# Fitting a helical minibinder to a Chloroflexota RNA polymerase sigma factor

A tyrosine stands out in this site on a Chloroflexota RNA polymerase sigma factor, offering both a ring and a hydrogen-bonding hydroxyl where hydrophobic surface meets arginines. The binder facing it has 63 residues in two helices. All structures and outcomes here are computed rather than measured, with each change judged from a predicted interface.

Target: MDEAKAITQLKAGDIGGLQMLVEMYQIDAIQAACLITGDRVIAEDIVQTAFLRAFDKIKGFDETRPFRPWFLRIVINDSIKASSQQSRNVALSDDGDENYAFVLRKLAENIREPESSIEQEELVSEMRQAIIQLSPTQKAAIVMHYFLNLSTVDSASQLNCSPGTIRWHLSVARKRLRNLLAPFK

Starting binder: MSFDAIDFVLEMIAELFLKVLKDIIDDDGDDEEGKEEKRVLKKILKVLIKWLRRIRRRRRRRR

In silico complex, binder last:
């Protein structure tokens, strides 16, 4: 069964078409949501809800346009919303971006290499700092470009902004990530 | 959060950094400053690749 047949089934009210779309897109969607929110459980909920919303909205989907970016827009926008709510809650608790900090601390604790321990612990610390400085929109821009392979034009469409705005977000995010090099030069 | 859920997020974070840093390497020039950055980036990439291999191996064992 191909994507076009699955969409036709959904437009006809046959929820059976959703299974094909889940098989095609669930992994990419969960990865994107997880990278934006820092939490696999939240990401799985976002994606499950996104498929149900897609079913509810499929009659309005223009079949002359690609489905993947249409569906991912639901996922990306919900992930940004969830990440923004997370950031407000963490700021009130004085902890910063706690989901990423917790996960990266587990990296340092759970991965032992017969290498310089100073380099690895410092690398984990710099990775944490780079991520917590990214806004939810900047995380989304990085994810759209590097994980979902969307062009700056397509990414701009996802966020209803200009391609120049996406390039600016990517530039800021790459600069933050480049800053992790400083201790190792 | 379960150990597998943590390892999933760790894998995604490591892949994110790997993809972005490789792109930065491709953009760097061949002058002395760009060569030094490429050297540092390649060192970091080797660590990320080793981390990814260990995380993926651990996740397969838990399945």
């Amino acid at each position: 069964m191909d994507e076009a047949k699955a969409i036709t089934q959904l437009k006809a009210g046959d929820i059976g078409g959703l299974q094909m779309l889940v098989e095609m897109y669930q992994i990419d969607a969960i990865q994107a949501a997880c990278l934006i929110t820092g939490d696999r459980v939240i990401a799985e909920d976002i994606v499950q809800t996104a498929f149900l919303r897609a079913f509810d909205k499929i009659k309005g989907f223009d079949e002359t346009r690609p489905f993947r970016p249409w569906f991912l827009r639901i996922v990306i926008n919900d992930s940004i919303k969830a990440s923004s709510q997370q950031s407000r809650n963490v700021a009130l608790s004085d902890d910063g971006d706690e989901n990423y900090a917790f996960v990266l601390r587990k990296l340092a604790e759970n991965i032992r290499e017969p290498e310089s321990s100073i380099e690895q612990e410092e690398l984990v610390s710099e990775m944490r700092q780079a991520i917590i400085q990214l806004s939810p929109t900047q995380k989304a821009a990085i994810v759209m470009h590097y994980f979902l392979n969307l062009s700056t034009v397509d990414s701009a469409s996802q966020l209803n902004c200009s391609p120049g705005t996406i390039r600016w977000h990517l530039s800021v995010a790459r600069k933050r990530l480049r800053n992790l090099l400083a201790p190792f030069k | 959060m379960s150990f597998d859920a943590i390892d999933f997020v760790l894998e995604m974070i490591a892949e994110l950094f790997l993809k972005v840093l490789k792109d930065i390497i491709d953009d760097d020039g061949d002058d002395e400053e760009g060569k030094e950055e490429k050297r540092v980036l390649k060192k970091i990439l080797k660590v990320l690749i080793k981390w990814l291999r260990r995380i993926r191996r651990r996740r397969r064992r838990r399945r």

Edits always refer to the binder. Each mutant is built on, and compared with, the best design so far, called the current lead.

## The contact faces of the two helices

F8Y, I13Q, A14L and K22Q together give a better predicted binder. Binder Y8 stays against target I30, C34 and R40, while position 13 moves from target Y100 and L104 to R128 and I131. Binder L14 reaches target M127, where alanine had no steady partner, and Q22 remains off the interface. The added burial may help, though no edit is isolated. All four carry forward.

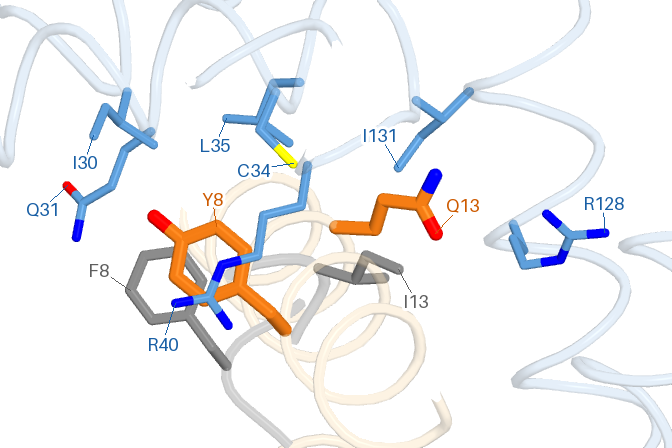
I13Q and F8Y near target C34, R40, R128 and I131, with old side chains gray, new ones orange and target residues blue. The close-ups each come from a single predicted structure, whose polar contacts are dashed; the text counts only contacts that most of the models share.

I24M with W51F scores about level with the current lead, which stays. Methionine adds target L177, while phenylalanine keeps target L104, L107 and A108 but loses I111 and the hydrogen bond to Q120. A smaller nonpolar ring seems tolerable, unless methionine is masking its cost.

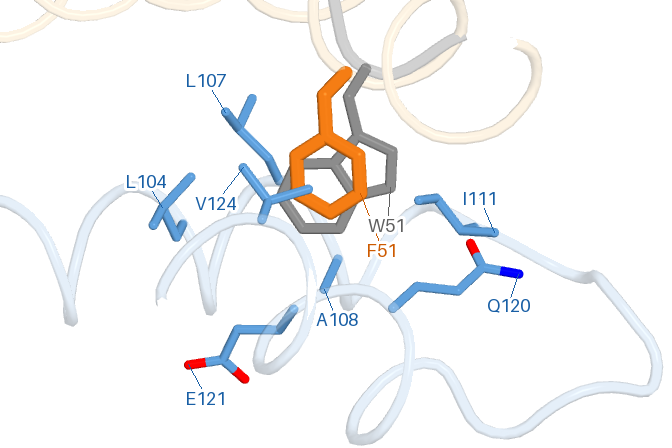
W51F among target L104, L107, I111 and Q120.

M12Q, D27E, V47A and R54L leave predicted affinity essentially unchanged and are not kept. Binder Q12 holds target L35 but gives up Q31 and F147. New salt bridges, from binder E27 to target R174 and binder K50 to target E119, may offset that lost packing.

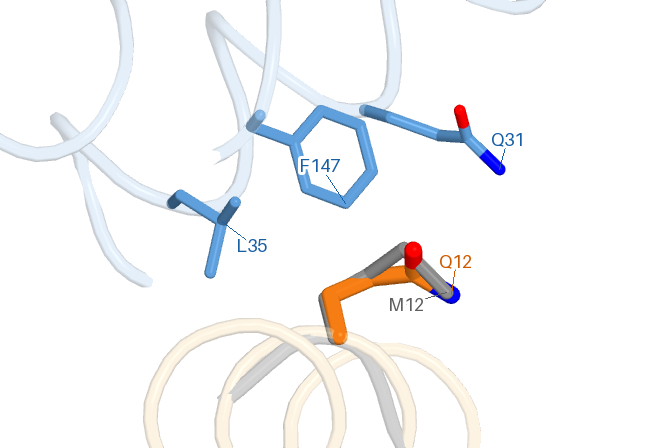
M12Q beside target Q31, L35 and F147.

## The hydrophobic center and its flanks

The mutant with F17Y, L21F, D23N and L41K is a poorer predicted binder. Binder Y17 hydrogen bonds to the backbone of target L177 but leaves I131 and L181. Asparagine loses aspartate's hydrogen bond to target Y146 and its salt bridge to R174, and lysine puts positive charge near target R178. Both packing and electrostatics plausibly suffer.

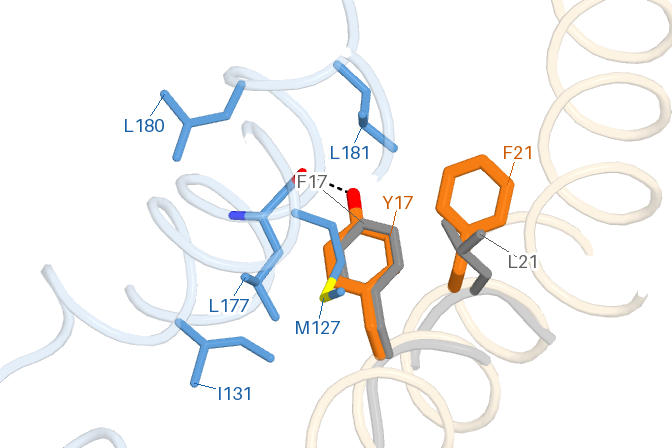
F17Y and L21F near target M127, I131, L177 and L181.

Y8K plus L48Y scores far below the current lead. Binder Y8 lay against target I30, C34 and R40, whereas lysine only grazes Q31 and R40, and binder D4 loses its salt bridge to that arginine. Position 48 switches from target L123 to M127. Replacing a ring with a cation beside arginine is the likelier culprit.

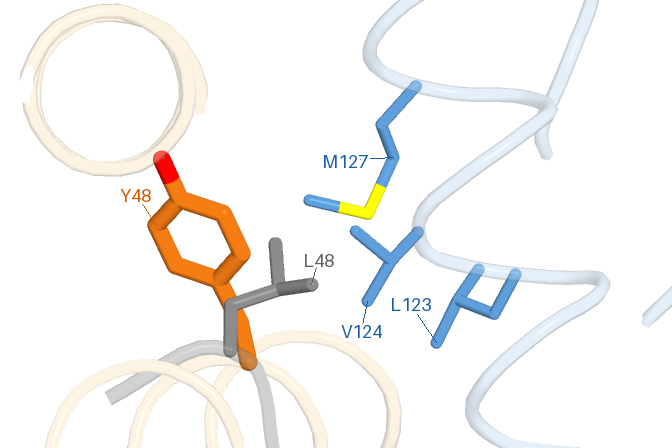
L48Y beside target L123, V124 and M127.

With F17H and D23L, predicted affinity decreases sharply. The complex cannot be modelled reliably, so only the old contacts offer clues. Histidine brings polarity to a position that met target M127, I131, L177 and L181, and leucine cannot reproduce aspartate's polar bonds to target Y146 and R174.

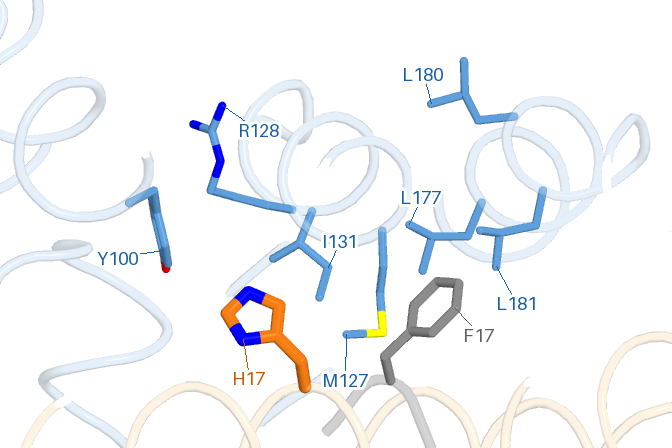
F17H with target M127, I131, L177 and L181.

I6E, L16E, F17V and L48A make a much poorer predicted binder, again without a trustworthy placement. Binder I6 had rested on target N99, Y100 and V103, and binder L16 on target L35, I142 and F147. Burying carboxylates there would probably be costly, and the other edits shrink hydrophobic side chains.

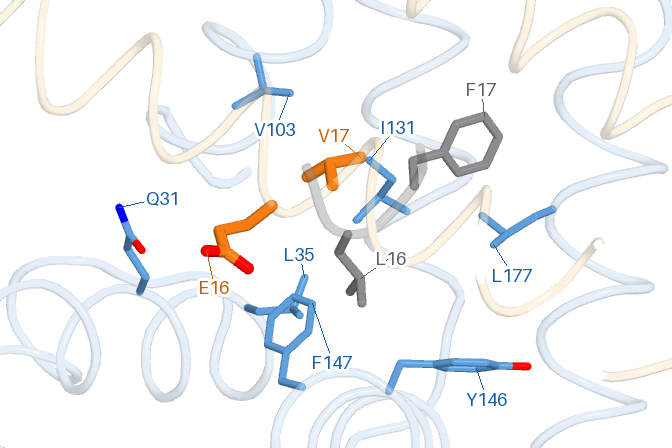
F17V and L16E with target L35, I131, F147 and L177.

K19R with W51Y is predicted to destabilize the complex. Arginine adds a hydrogen bond to the backbone of target Y146, and tyrosine makes one to target E121. However, the ring leaves target L104, L107, A108 and I111. Phenylalanine kept most of that patch, which suggests that covering it matters more than adding polar bonds.

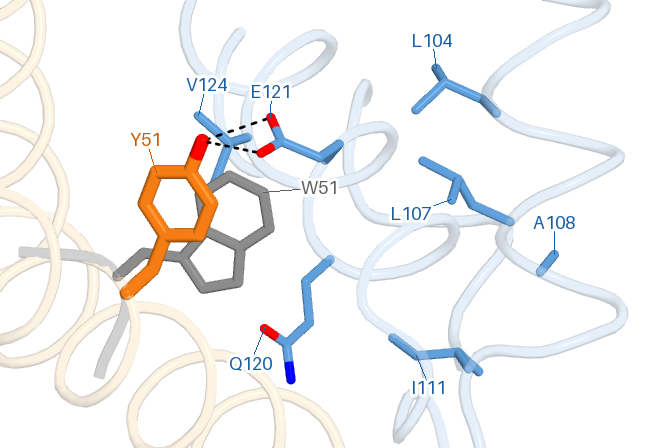
W51Y among target L104, L107, E121 and V124.

Combining D4H and F17Y greatly decreases predicted affinity. Histidine forfeits the salt bridge to target R40, and tyrosine retains only target M127 among phenylalanine's partners. Both mutants containing F17Y fare badly, so its hydroxyl may suit this greasy surface poorly, but neither tests it alone.

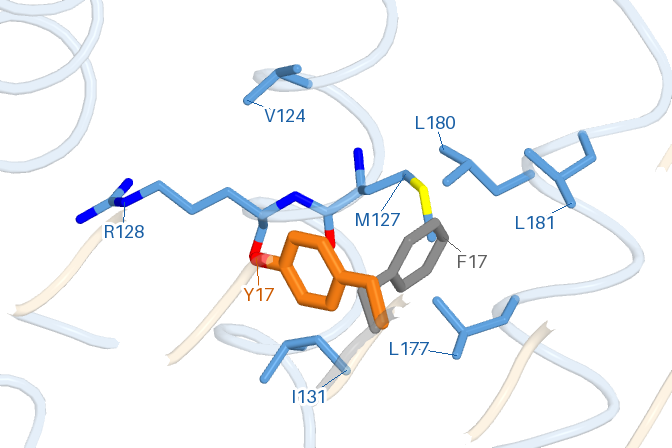
F17Y near target M127, I131, L177 and L181.

L16F, F17L, K19N and L48Y score below the current lead. Binder F16 spreads onto target I131 and Y146, L17 keeps only target M127, N19 loses target F147, and Y48 hydrogen bonds to the backbone of target L123. The whole binder shifts and loses its salt bridge to target R40, so extra local contact may come at the expense of overall fit.

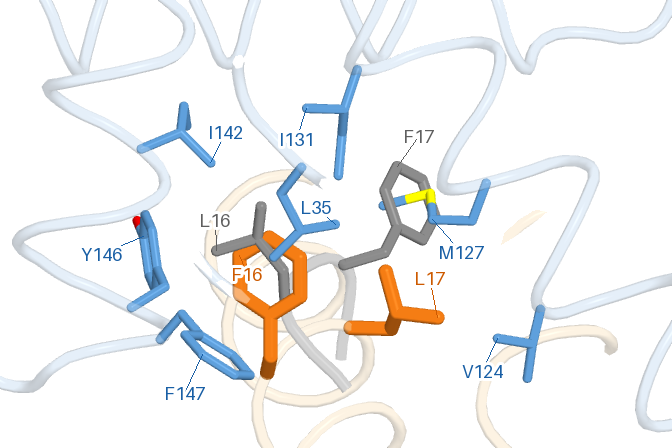
L16F and F17L among target L35, M127, I131 and Y146.

## The basic rim and neighboring hydrophobic patches

D27P and E37K yield a poorer predicted binder. Position 27 has no steady partner before or after, although proline could disturb the end of the first helix. Binder E37 formed a salt bridge with target R178, and lysine makes no lasting contact, as expected for a charge reversal beside arginine.

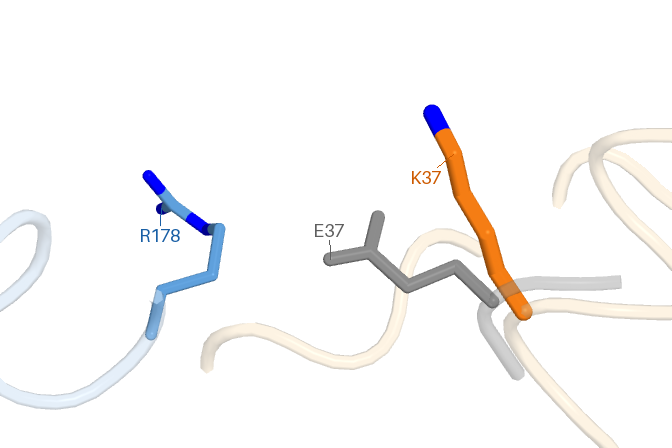
E37K beside target R178.

E37Q, L41F, W51R and R58M are predicted to destabilize the complex severely. Binder R51 pairs with target E121 but abandons the patch around L104 and L107. Glutamine loses the salt bridge to target R178, and methionine slips off target L107. New packing by binder F41 against target R178 and L181 apparently cannot compensate.

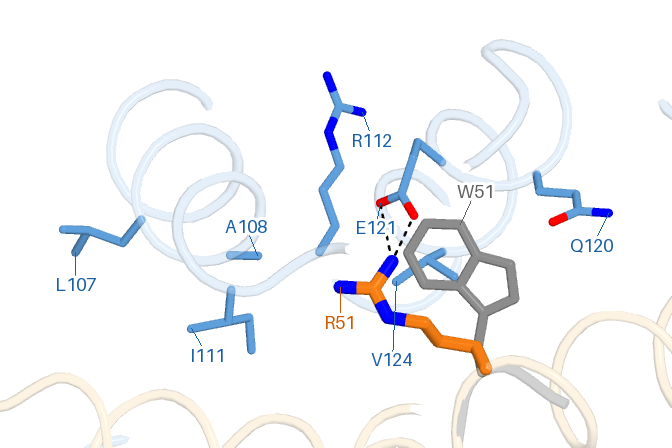
W51R among target L107, I111, E121 and V124.

With M12L and F17I, predicted affinity increases. Binder L12 retains target Q31, L35 and F147 and adds C34. Isoleucine touches target M127 and R128, giving up I131, L177 and L181, while binder L21 picks up target M127 and L177 and binder Q13 hydrogen bonds to target R128. Neighbors may thus make up for the missing ring, though credit belongs to the pair of edits. This mutant becomes the current lead.

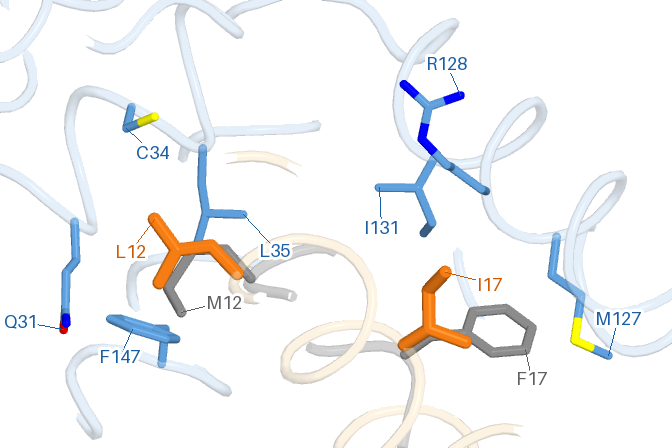
M12L and F17I near target C34, L35, M127 and R128.

## Along the edges of the interface

V40A with I44A scores on a par with the new lead and is not adopted. Position 40 trades target F184 for K185, and position 44 trades target Q120 and L123 for L181. Neither larger side chain appears essential.

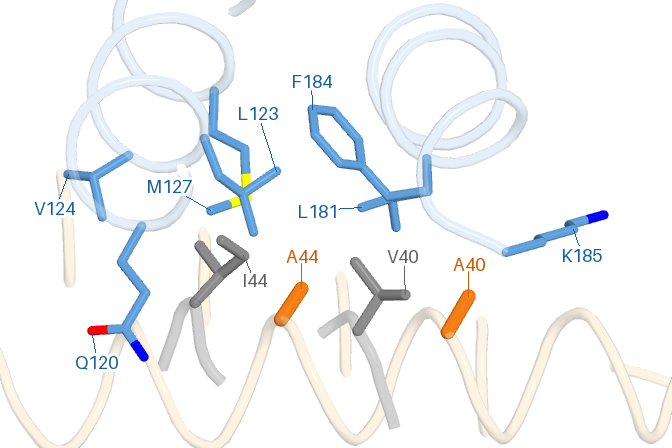
I44A and V40A near target L123, L181, F184 and K185.

V20I and K46R make no appreciable difference to predicted affinity. Isoleucine meets target Y146 and L177 just as valine does, and position 46 stays clear of the target. The current lead stands.

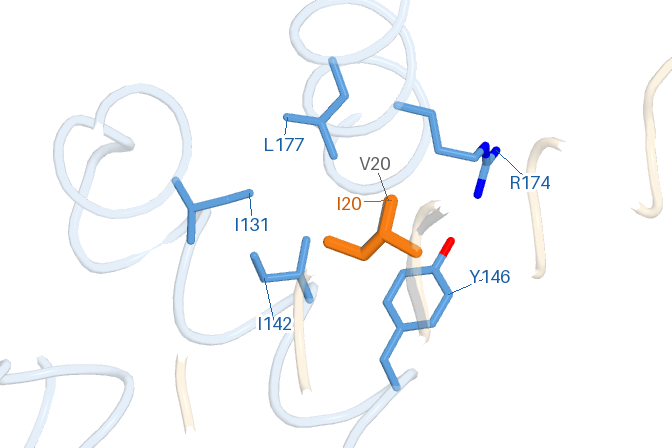
V20I beside target Y146 and L177.

Pairing V20I with K43R also scores about the same and is set aside. Position 20 again keeps its partners, and arginine, like lysine, merely brushes target Q120. The extra carbon at 20 seems to fit without adding anything.

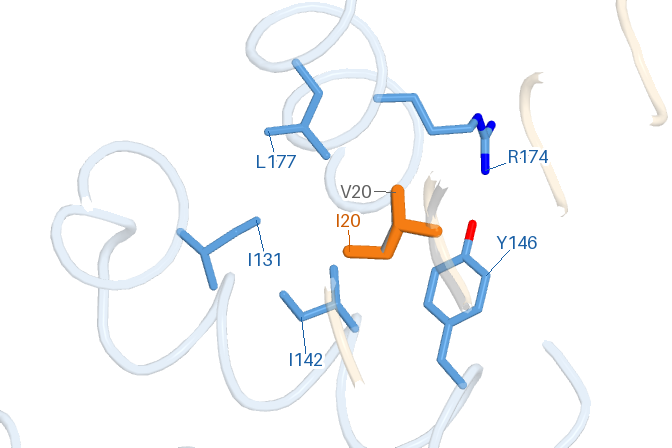
V20I with target I142, Y146, R174 and L177.

The mutant carrying A5R, K19R, E37K and V47L scores below the current lead. Binder R5 reaches target V41, R19 hydrogen bonds to the target backbone at Y146 and F147, and L47 keeps target Q120 but loses V124. Lysine at 37 gives up salt bridges to target R178 and K185. That reversal is the main suspect, although K19R also appears in an earlier poorer mutant.

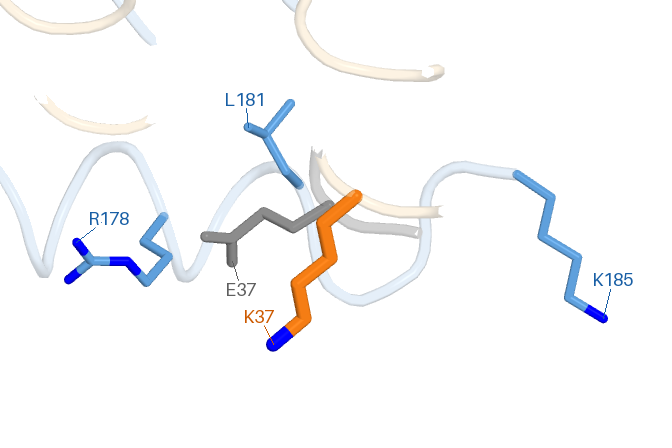
E37K near target R178, L181 and K185.

I55L with R58K is a comparable predicted binder and does not replace the current lead. Leucine preserves contact with target L107, while lysine drops only glancing contacts with target V103 and L107. Target R40 loses both its salt bridge to binder D4 and the nearby like charge of binder R59, changes that may cancel.

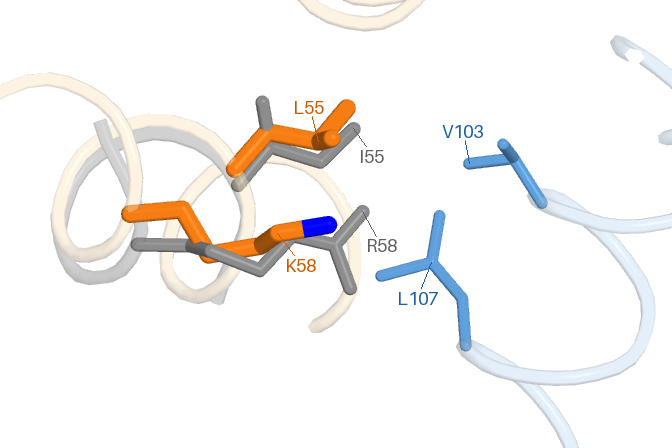
I55L and R58K beside target V103 and L107.

## What this target wants

The best design overall carries F8Y, M12L, I13Q, A14L, F17I and K22Q. It is a better predicted binder than the start, with a confidently modelled interface.

Final binder: MSFDAIDYVLELQLELILKVLQDIIDDDGDDEEGKEEKRVLKKILKVLIKWLRRIRRRRRRRR

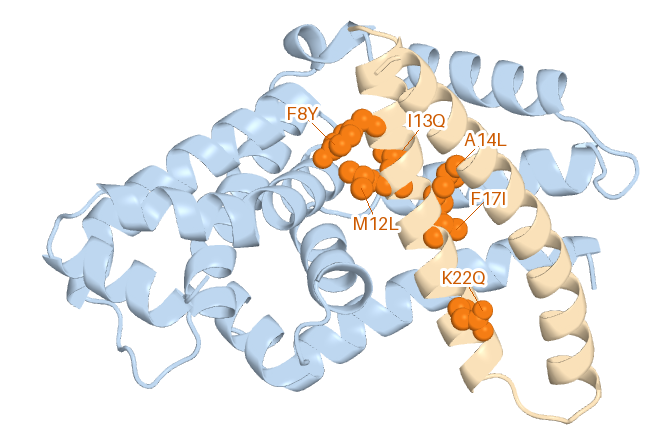
The whole final complex, with the target pale blue, the binder pale orange and side chains that differ from the start as orange spheres.

Because every mutant combines edits, preferences at single positions are inferences. Along the binder's first helix, the predictions favor an aromatic ring at 8, aliphatic side chains at 6, 12, 16, 20 and 21, and glutamine at 13 facing target R128. Isoleucine or phenylalanine suits 17, while tyrosine, histidine, valine and leucine appear there only in poorer mutants. On the second helix, they favor tryptophan, or perhaps phenylalanine, at 51 to cover target L104, L107 and A108.

Around this core, the predictions favor acids: binder D4 for target R40, binder D23 for target Y146 and R174, and binder E37 for target R178 and K185. Binder positions 40, 43, 44, 46, 55 and 58 seem to tolerate modest changes. The predictions disfavor charge on the hydrophobic face, lysine facing the basic rim, and polar bonds gained at the cost of the nonpolar packing at 51.